Side-chain replacements in a nanobody against a lipopolysaccharide-assembly protein

The target was a bacterial lipopolysaccharide-assembly protein. The site combined several strands, a neighboring helix and the tail of the chain, which ends in an aspartate and a phenylalanine.

Target sequence: MMRREKMPSGTAEKTTPKGQREHRPLRIDWPLMGTVLLTLLLSGCGYSFSGMSKSAYPSTQSVFVDTFTNRTSEANLDIIIRAAFSNEIVQNGHFKLVSSRGEADAIFRGTILSLQVAPLAYKAGSLSAEDRITVTLELFFEERVNGRTLWTNGSFIGTGDYRVTAVGATEANRKNSLIKLAGDAAEKAYRLMMSDF

Starting nanobody: EVQLLESGGGEVQPGGSLRLSCAASGFTFSTAFMSWYRQAPGKQREWVSVINPRGHTKYAESVKGRFTISRDNAKNTLYLQMSSLRAEDTAVYYCVRAEGMGDVGVPSPNDYWGQGTLVTVKP

Co-folded model of the target and the binder:
């Protein structure tokens, strides 16, 4: 007596109707694949759109980064800082960076209020082995036409560390630390500005 | 030199109200981020609230709806209006000039702190 669980009639098949395979076919399917892909894109875009629908500066499309006022004795720090903020705006892509004040909807400007250097670590003879630079910035984001303040921070801090070695190498280490500090400050300040805080 | 001078602390009954003030000098107040912190006896310092130069505010969950931070840029003064006070609000309250790094509730080594004013909510 044959086991019945499977009635094989040449047939014991589950007659898996081809129809029920209709899902399969197949044709699953350029249209279906396109829909799934579009859905995934919309999900990602929806996430972005939720963030973008909260833009704090809806009437601002172009920005000019002005020359920074340097109140410190560190030569070229204004150039380094301005370049860092300009690069952040370009890399972020939300605003168009423009090359003149008259082309901009808004002006980003600031003052380098102070630069302080303090030892972090010592080597023999009470000589510094590593120094910390602390830079304090005053930052403004303003409408060009009317001067209205869009965002400001009067005491933004950036820090950077460097090794104290032979004189020539120490100057290079210091300059590299200032470049990194400027990039980090620009990224953090921009994030605050874009969240309207 | 930066100075932050808190006042308005004292004793109050549960459910009562108190307004703290902080007179600021030695920096441009109108562009500064300002915060209140507190420290209860035997506990770590706790962030209470922050206000940015444009008047936008954030609060610790424990005080939201009961405390209001505000500023008067013309008088260089920071305020904390405290309402519905409870025993767990007993602490020394500190006025803080926050160095605006964007990390709400995280103290920075470069923050400036006042000496504090004591608020006691009687049991």
């Amino acid at each position: 007596m044959m086991r019945r669980e499977k009635m094989p009639s040449g047939t014991a098949e589950k007659t898996t109707p081809k129809g029920q395979r209709e899902h399969r076919p197949l044709r699953i399917d350029w249209p279906l694949m396109g829909t799934v892909l579009l859905t995934l894109l919309l999900s990602g875009c929806g996430y972005s759109f939720s963030g973008m629908s909260k833009s704090a500066y809806p009437s601002t499309q172009s920005v000019f980064v002005d020359t920074f006022t340097n109140r410190t004795s560190e030569a070229n720090l204004d150039i380094i800082i301005r370049a860092a903020f300009s690069n952040e705006i370009v890399q972020n892509g939300h605003f168009k960076l423009v090359s003149s004040r008259g082309e901009a909807d808004a002006i980003f400007r600031g003052t380098i209020l102070s630069l302080q250097v303090a030892p972090l670590a010592y080597k023999a003879g009470s000589l510094s082995a590593e120094d910390r630079i602390t830079v304090t910035l005053e930052l403004f984001f303003e409408e060009r036409v009317n001067g209205r303040t869009l965002w400001t921070n009067g005491s933004f801090i950036g820090t950077g560390d460097y090794r104290v070695t032979a004189v020539g190498a120490t100057e290079a280490n210091r300059k590299n630390s200032l470049i990194k500090l400027a990039g980090d400050a620009a990224e953090k300040a921009y994030r605050l500005m874009m969240s309207d805080f | 030199e930066v100075q932050l001078l808190e006042s308005g602390g004292g004793e109050v009954q549960p459910g009562g109200s108190l307004r703290l003030s902080c007179a600021a000098s030695g920096f441009t107040f109108s562009t500064a981020f300002m915060s209140w912190y507190r420290q209860a006896p035997g506990k770590q310092r706790e962030w209470v609230s922050v206000i940015n130069p444009r008047g936008h505010t954030k609060y610790a969950e424990s005080v939201k709806g009961r405390f209001t931070i505000s500023r008067d840029n013309a008088k260089n003064t920071l305020y904390l209006q405290m309402s519905s006070l409870r025993a767990e609000d007993t602490a020394v309250y500190y006025c803080v000039r926050a160095e605006g790094m964007g990390d709400v509730g995280v103290p920075s080594p470069n923050d400036y702190w006042g000496q504090g004013t004591l608020v006691t909510v009687k049991p």

All structures and binding effects here were computed, and none was measured in an experiment. Residues are numbered sequentially along each chain, without an antibody numbering scheme. Each variant was built on the best design so far, called the template.

The first variant changed alanine 98 to histidine in the binder's CDR3 loop, and with that replacement it was predicted to underperform the template. Ala98 had made no steady target contact, and the variant could not be placed reliably, so the contacts offered no explanation.

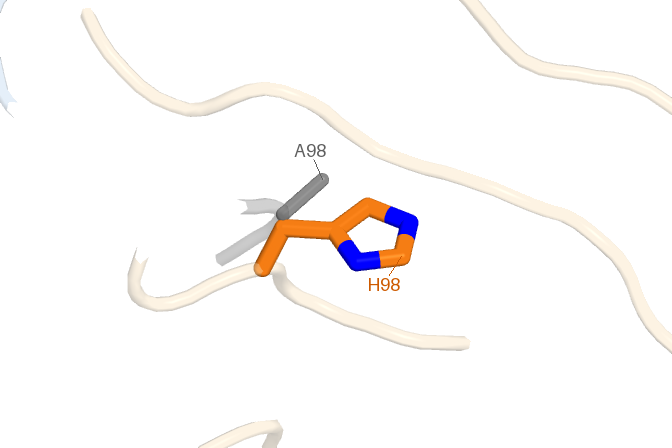
Alanine 98 to histidine, with the old side chain gray and the new one orange; target residues, blue in other close-ups, are too distant to be drawn. Each close-up shows one of several predicted models, with close polar atoms joined by dashes; a bond that most other predictions lack is treated as absent in the text.

With the template as the baseline, changing glutamate 99 to glycine in CDR3 greatly raised predicted affinity. Glu99 had hydrogen-bonded to target Ser155 and rested against Ile157. Gly99 instead formed a backbone-to-backbone hydrogen bond with Ile157, while binder Arg97 gained contact with target Ser155, and binder Met101 with target Gly158. Losing the side chain probably let the loop lie closer to the strand. This variant became the template.

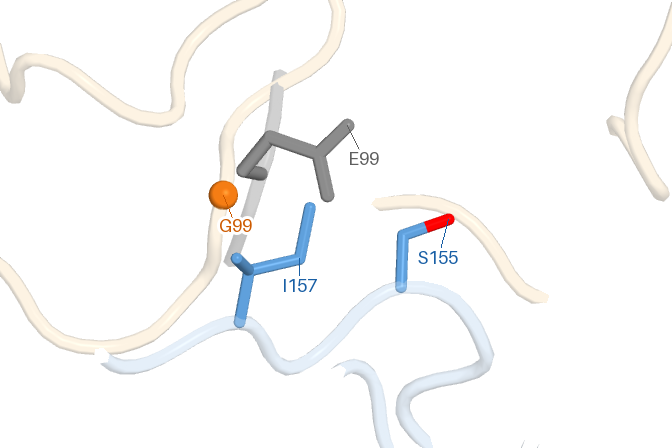
Glutamate 99 to glycine, with target Ser155 and Ile157.

Swapping histidine 56 to tyrosine in CDR2 and glycine 100 to leucine in CDR3 gave a much weaker predicted binder. His56 had hydrogen-bonded to the backbone of target Asp196 and touched Phe197, whereas Tyr56 only leaned on Asp196. The binder shifted, and its Leu100 took over the backbone bond to target Ile157 from Gly99. This variant alone could not separate the two effects.

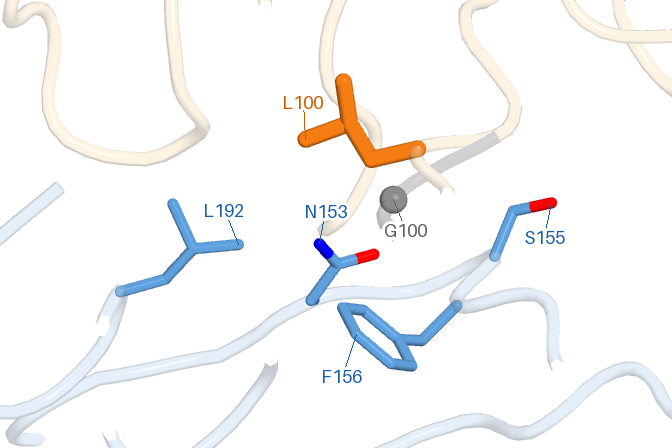
Glycine 100 to leucine, with target Asn153, Ser155, Phe156 and Leu192.

When it carried both lysine 58 to methionine in CDR2 and glycine 99 to proline, the binder was expected to fall far short of the template. Lys58 had lain against target Phe197, and no dependable arrangement emerged for the variant. Proline lacks a backbone amide hydrogen and restricts the chain, which could have disrupted pairing with target Ile157, but neither replacement was tested alone.

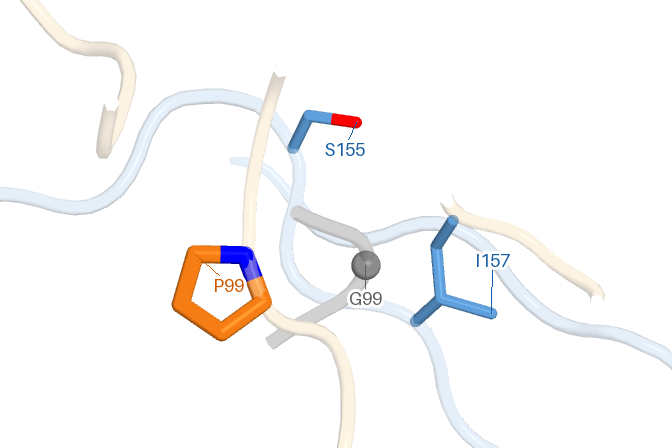
Glycine 99 to proline, with target Ser155 and Ile157.

Relative to the template, asparagine 52 to lysine together with lysine 58 to methionine sharply lowered modelled affinity. Both original CDR2 side chains had touched target Phe197, and the variant's position was uncertain. Disturbing the surroundings of that ring was a plausible cause, though either replacement could have been responsible.

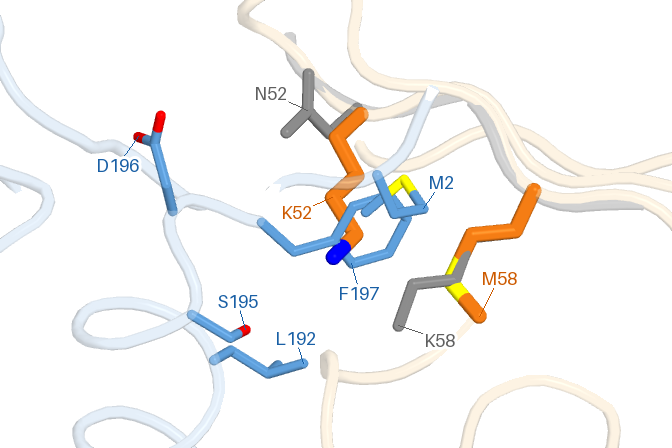
Asparagine 52 to lysine and lysine 58 to methionine, laid onto the template's pose, with target Met2, Leu192, Ser195, Asp196 and Phe197.

Swapping alanine 98 to histidine, now beside Gly99, left a far weaker binder in the prediction. Both residues merely grazed target Ser155, but binder Met101 lost its contacts with target Phe156, Ile157 and Gly158. The effect therefore seemed indirect, passed along the loop.

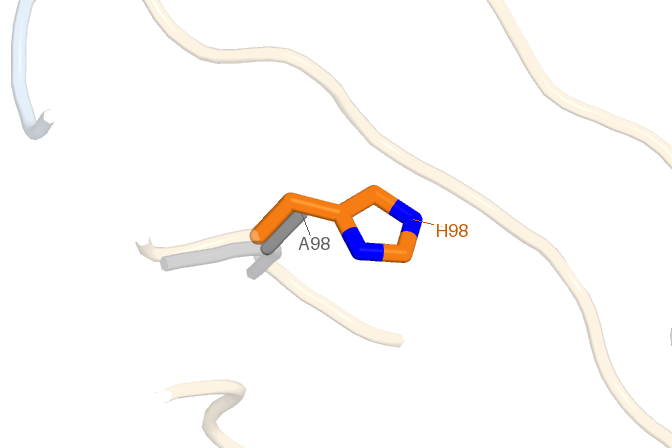
Alanine 98 to histidine, with no target residue near enough to draw.

With glycine 100 to leucine as its only replacement, the binder was predicted to trail the template by a wide margin. Gly100 had brushed target Asn153, Ser155, Phe156 and Leu192, and leucine made only glancing contacts too. Meanwhile, binder Met101 came away from target Gly158, Asp184 and Ala185. Leucine apparently unsettled its neighbor without supplying packing of its own.

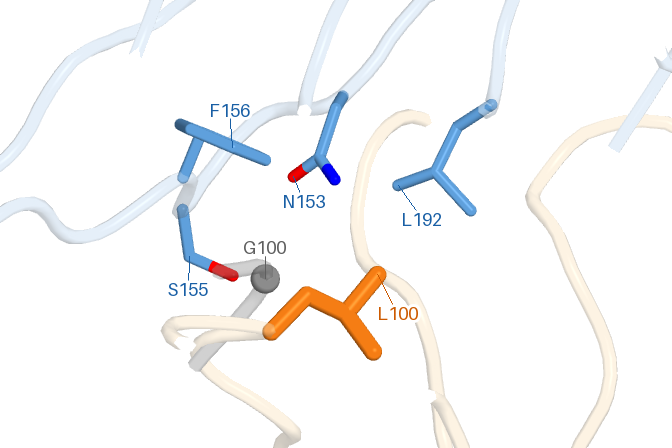
Glycine 100 to leucine, with target Asn153, Ser155, Phe156 and Leu192.

Against the same baseline, methionine 101 to isoleucine in CDR3 steeply lowered computed affinity. Met101 had spanned target Phe156, Ile157 and Gly158 on the strand and Asp184 and Ala185 on the helix. Ile101 instead made a backbone bond with target Ser155, the binder moved, and its Thr31 lost hold of target Phe140, Thr152 and Gly154. A shorter, branched side chain probably could not match methionine's flexible reach.

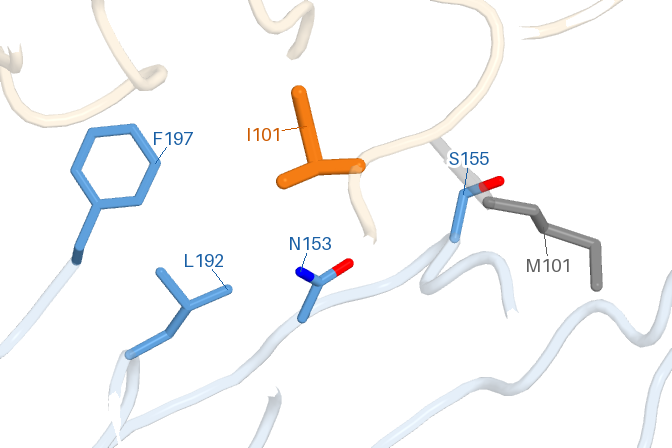
Methionine 101 to isoleucine, with the old binder laid onto the new pose beside target Asn153, Ser155, Leu192 and Phe197.

Swapping phenylalanine 33 to isoleucine in CDR1 and histidine 56 to arginine produced a stronger predicted binder. Ile33 kept the contact with target Phe197 but gave up Asn153. Arg56 also lay against Phe197, formed a salt bridge with target Asp196 and hydrogen-bonded to the backbone of Ser195. Binder Thr31 and Asn52 gained hydrogen bonds to the target backbone at Gly154 and Asp196, respectively. A long, positive side chain plausibly suited the acidic tail, although the gain belonged to the pair. Both replacements entered the template.

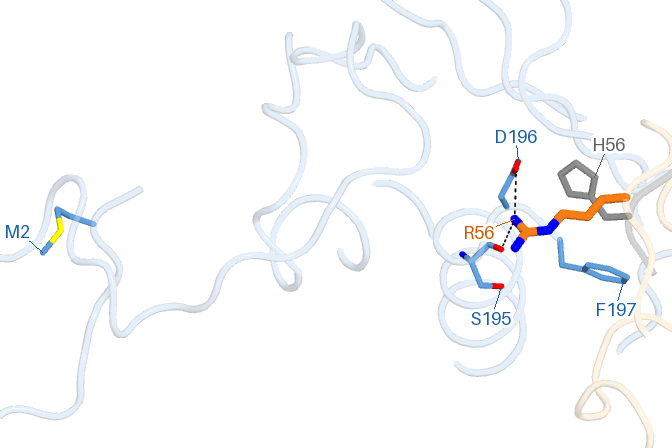
Histidine 56 to arginine, with target Met2, Ser195, Asp196 and Phe197.

With arginine 56 to isoleucine and aspartate 103 to tryptophan included, the binder was expected to underperform this template. Ile56 still touched target Phe197 but lost the bonds to Ser195 and Asp196. In CDR3, Asp103 had formed a salt bridge with target Lys188, while Trp103 hardly reached target Arg191. Losing either charge pair, or both, may have accounted for the decline.

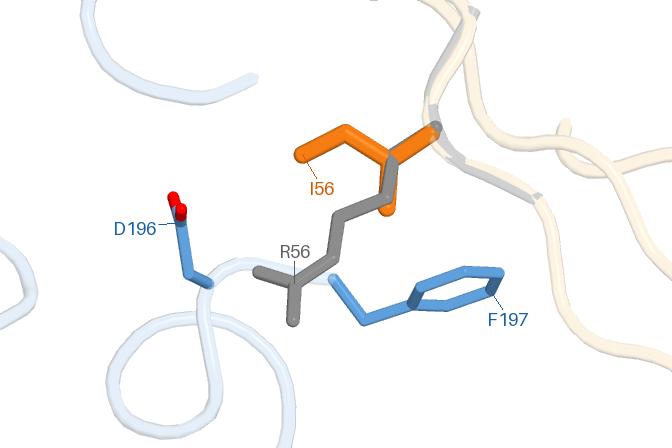
Arginine 56 to isoleucine, with the old binder laid onto the new pose beside target Asp196 and Phe197.

Compared with the template, asparagine 52 to glutamate greatly reduced predicted affinity. Asn52 had hydrogen-bonded to the backbone of target Asp196 and Phe197, and the variant had no reliable placement. Glutamate's longer side chain cannot donate such bonds, and its negative charge was probably unwelcome beside the acidic tail.

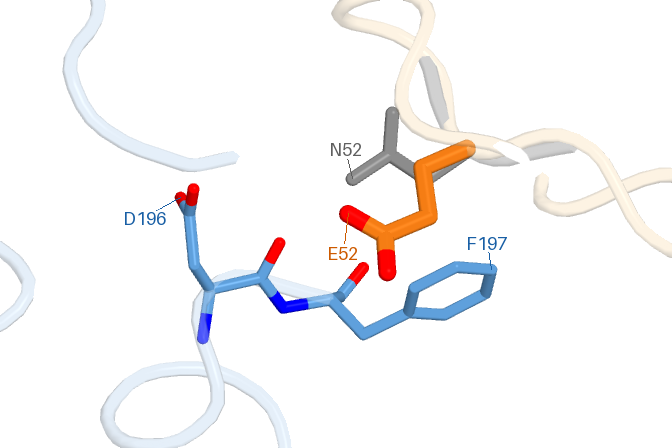
Asparagine 52 to glutamate, laid onto the template's pose, with target Asp196 and Phe197.

After a swap of glycine 100 to methionine, the modelled binder bound much like the template. Where glycine had made only light contact, Met100 lay across target Phe156, Ile157, Gly158, Asp184, Ala185 and Lys188 and made a backbone bond to Ile157. Losses at binder Thr31, Asn52 and Arg97 may have offset those gains. The template kept Gly100.

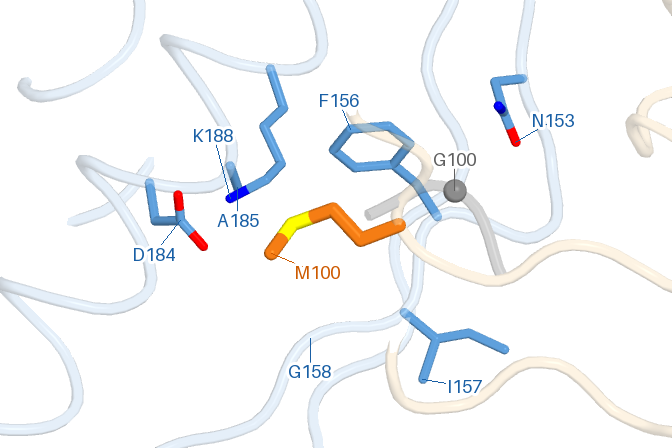
Glycine 100 to methionine, with target Asn153, Phe156, Ile157, Gly158, Asp184, Ala185 and Lys188.

Carrying threonine 57 to methionine in CDR2, the binder was predicted to track the template closely. Thr57 had only skimmed target Phe197 and Met57 made no lasting contact, suggesting that little was at stake there. Thr57 stayed.

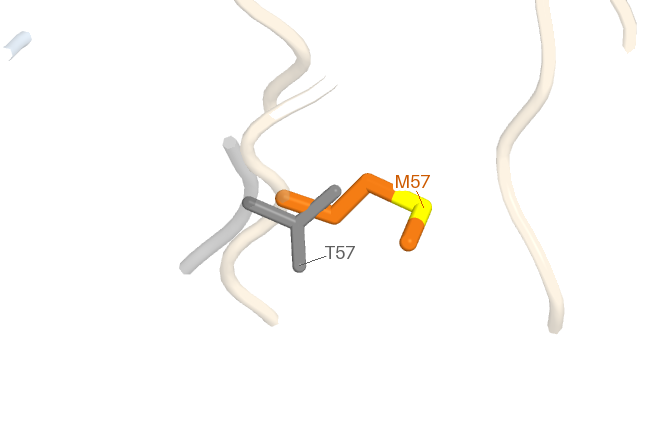
Threonine 57 to methionine, with no target residue near enough to draw.

With the template containing Ile33 and Arg56 as the baseline, alanine 98 to histidine raised predicted affinity. Like alanine, His98 only grazed target Ser155, and binder Arg56 lost some packing against target Asp196, so the contacts did not explain the gain. A replacement that had been unfavorable in earlier backgrounds now joined the template.

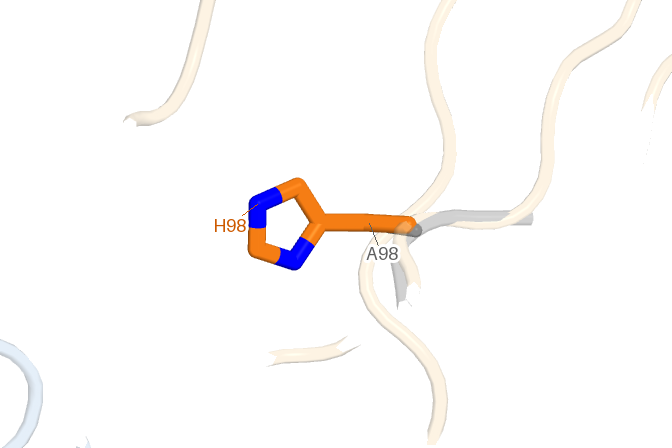
Alanine 98 to histidine, with no target residue within drawing distance.

Swapping asparagine 110 to threonine in CDR3 left predicted binding about the same. Both small polar side chains rested against target Ile157, which seemed to accept either, and binder Arg56 regained its packing against target Asp196. Asn110 was retained.

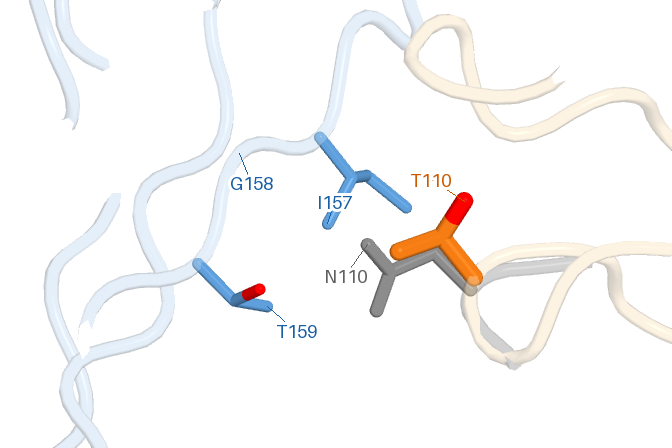
Asparagine 110 to threonine, with target Ile157, Gly158 and Thr159.

The best design overall combined phenylalanine 33 to isoleucine, histidine 56 to arginine, alanine 98 to histidine and glutamate 99 to glycine. It was predicted to bind far better than the starting nanobody, with a confidently modelled interface.

Final sequence: EVQLLESGGGEVQPGGSLRLSCAASGFTFSTAIMSWYRQAPGKQREWVSVINPRGRTKYAESVKGRFTISRDNAKNTLYLQMSSLRAEDTAVYYCVRHGGMGDVGVPSPNDYWGQGTLVTVKP

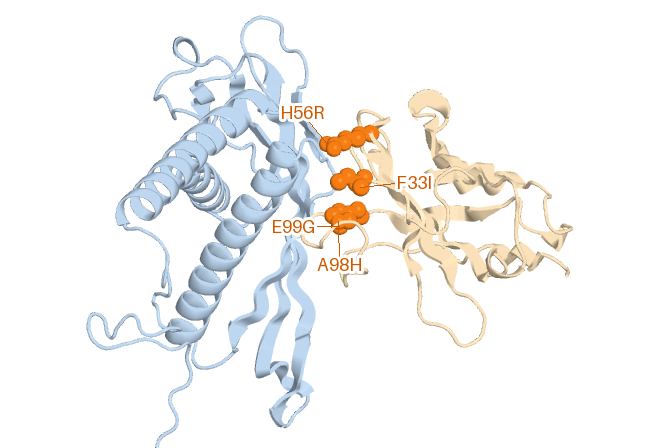
The final complex, with the target pale blue, the binder pale orange and the side chains that differ from the start as orange spheres.

At the target's tail, the predictions favored surrounding Phe197 with nonpolar surface from binder Ile33, Val50, Val104 and the stem of Lys58. The preferred binder also had a small, neutral hydrogen-bond donor at 52, and arginines at 54 and 56 paired with target Asp196. Along the strand and helix, the predictions favored binder Gly99 for backbone pairing with target Ile157, and a long, flexible Met101. Binder Thr31 held target Gly154, and binder Asp103 faced target Lys188.

The predictions argued against giving the binder glutamate at 52, leucine at 100 or isoleucine at 101, and against removing the salt bridges at 56 and 103 together. Binder positions 57 and 110 tolerated the replacements tried, while histidine at 98 was favored only once Ile33 and Arg56 had joined Gly99.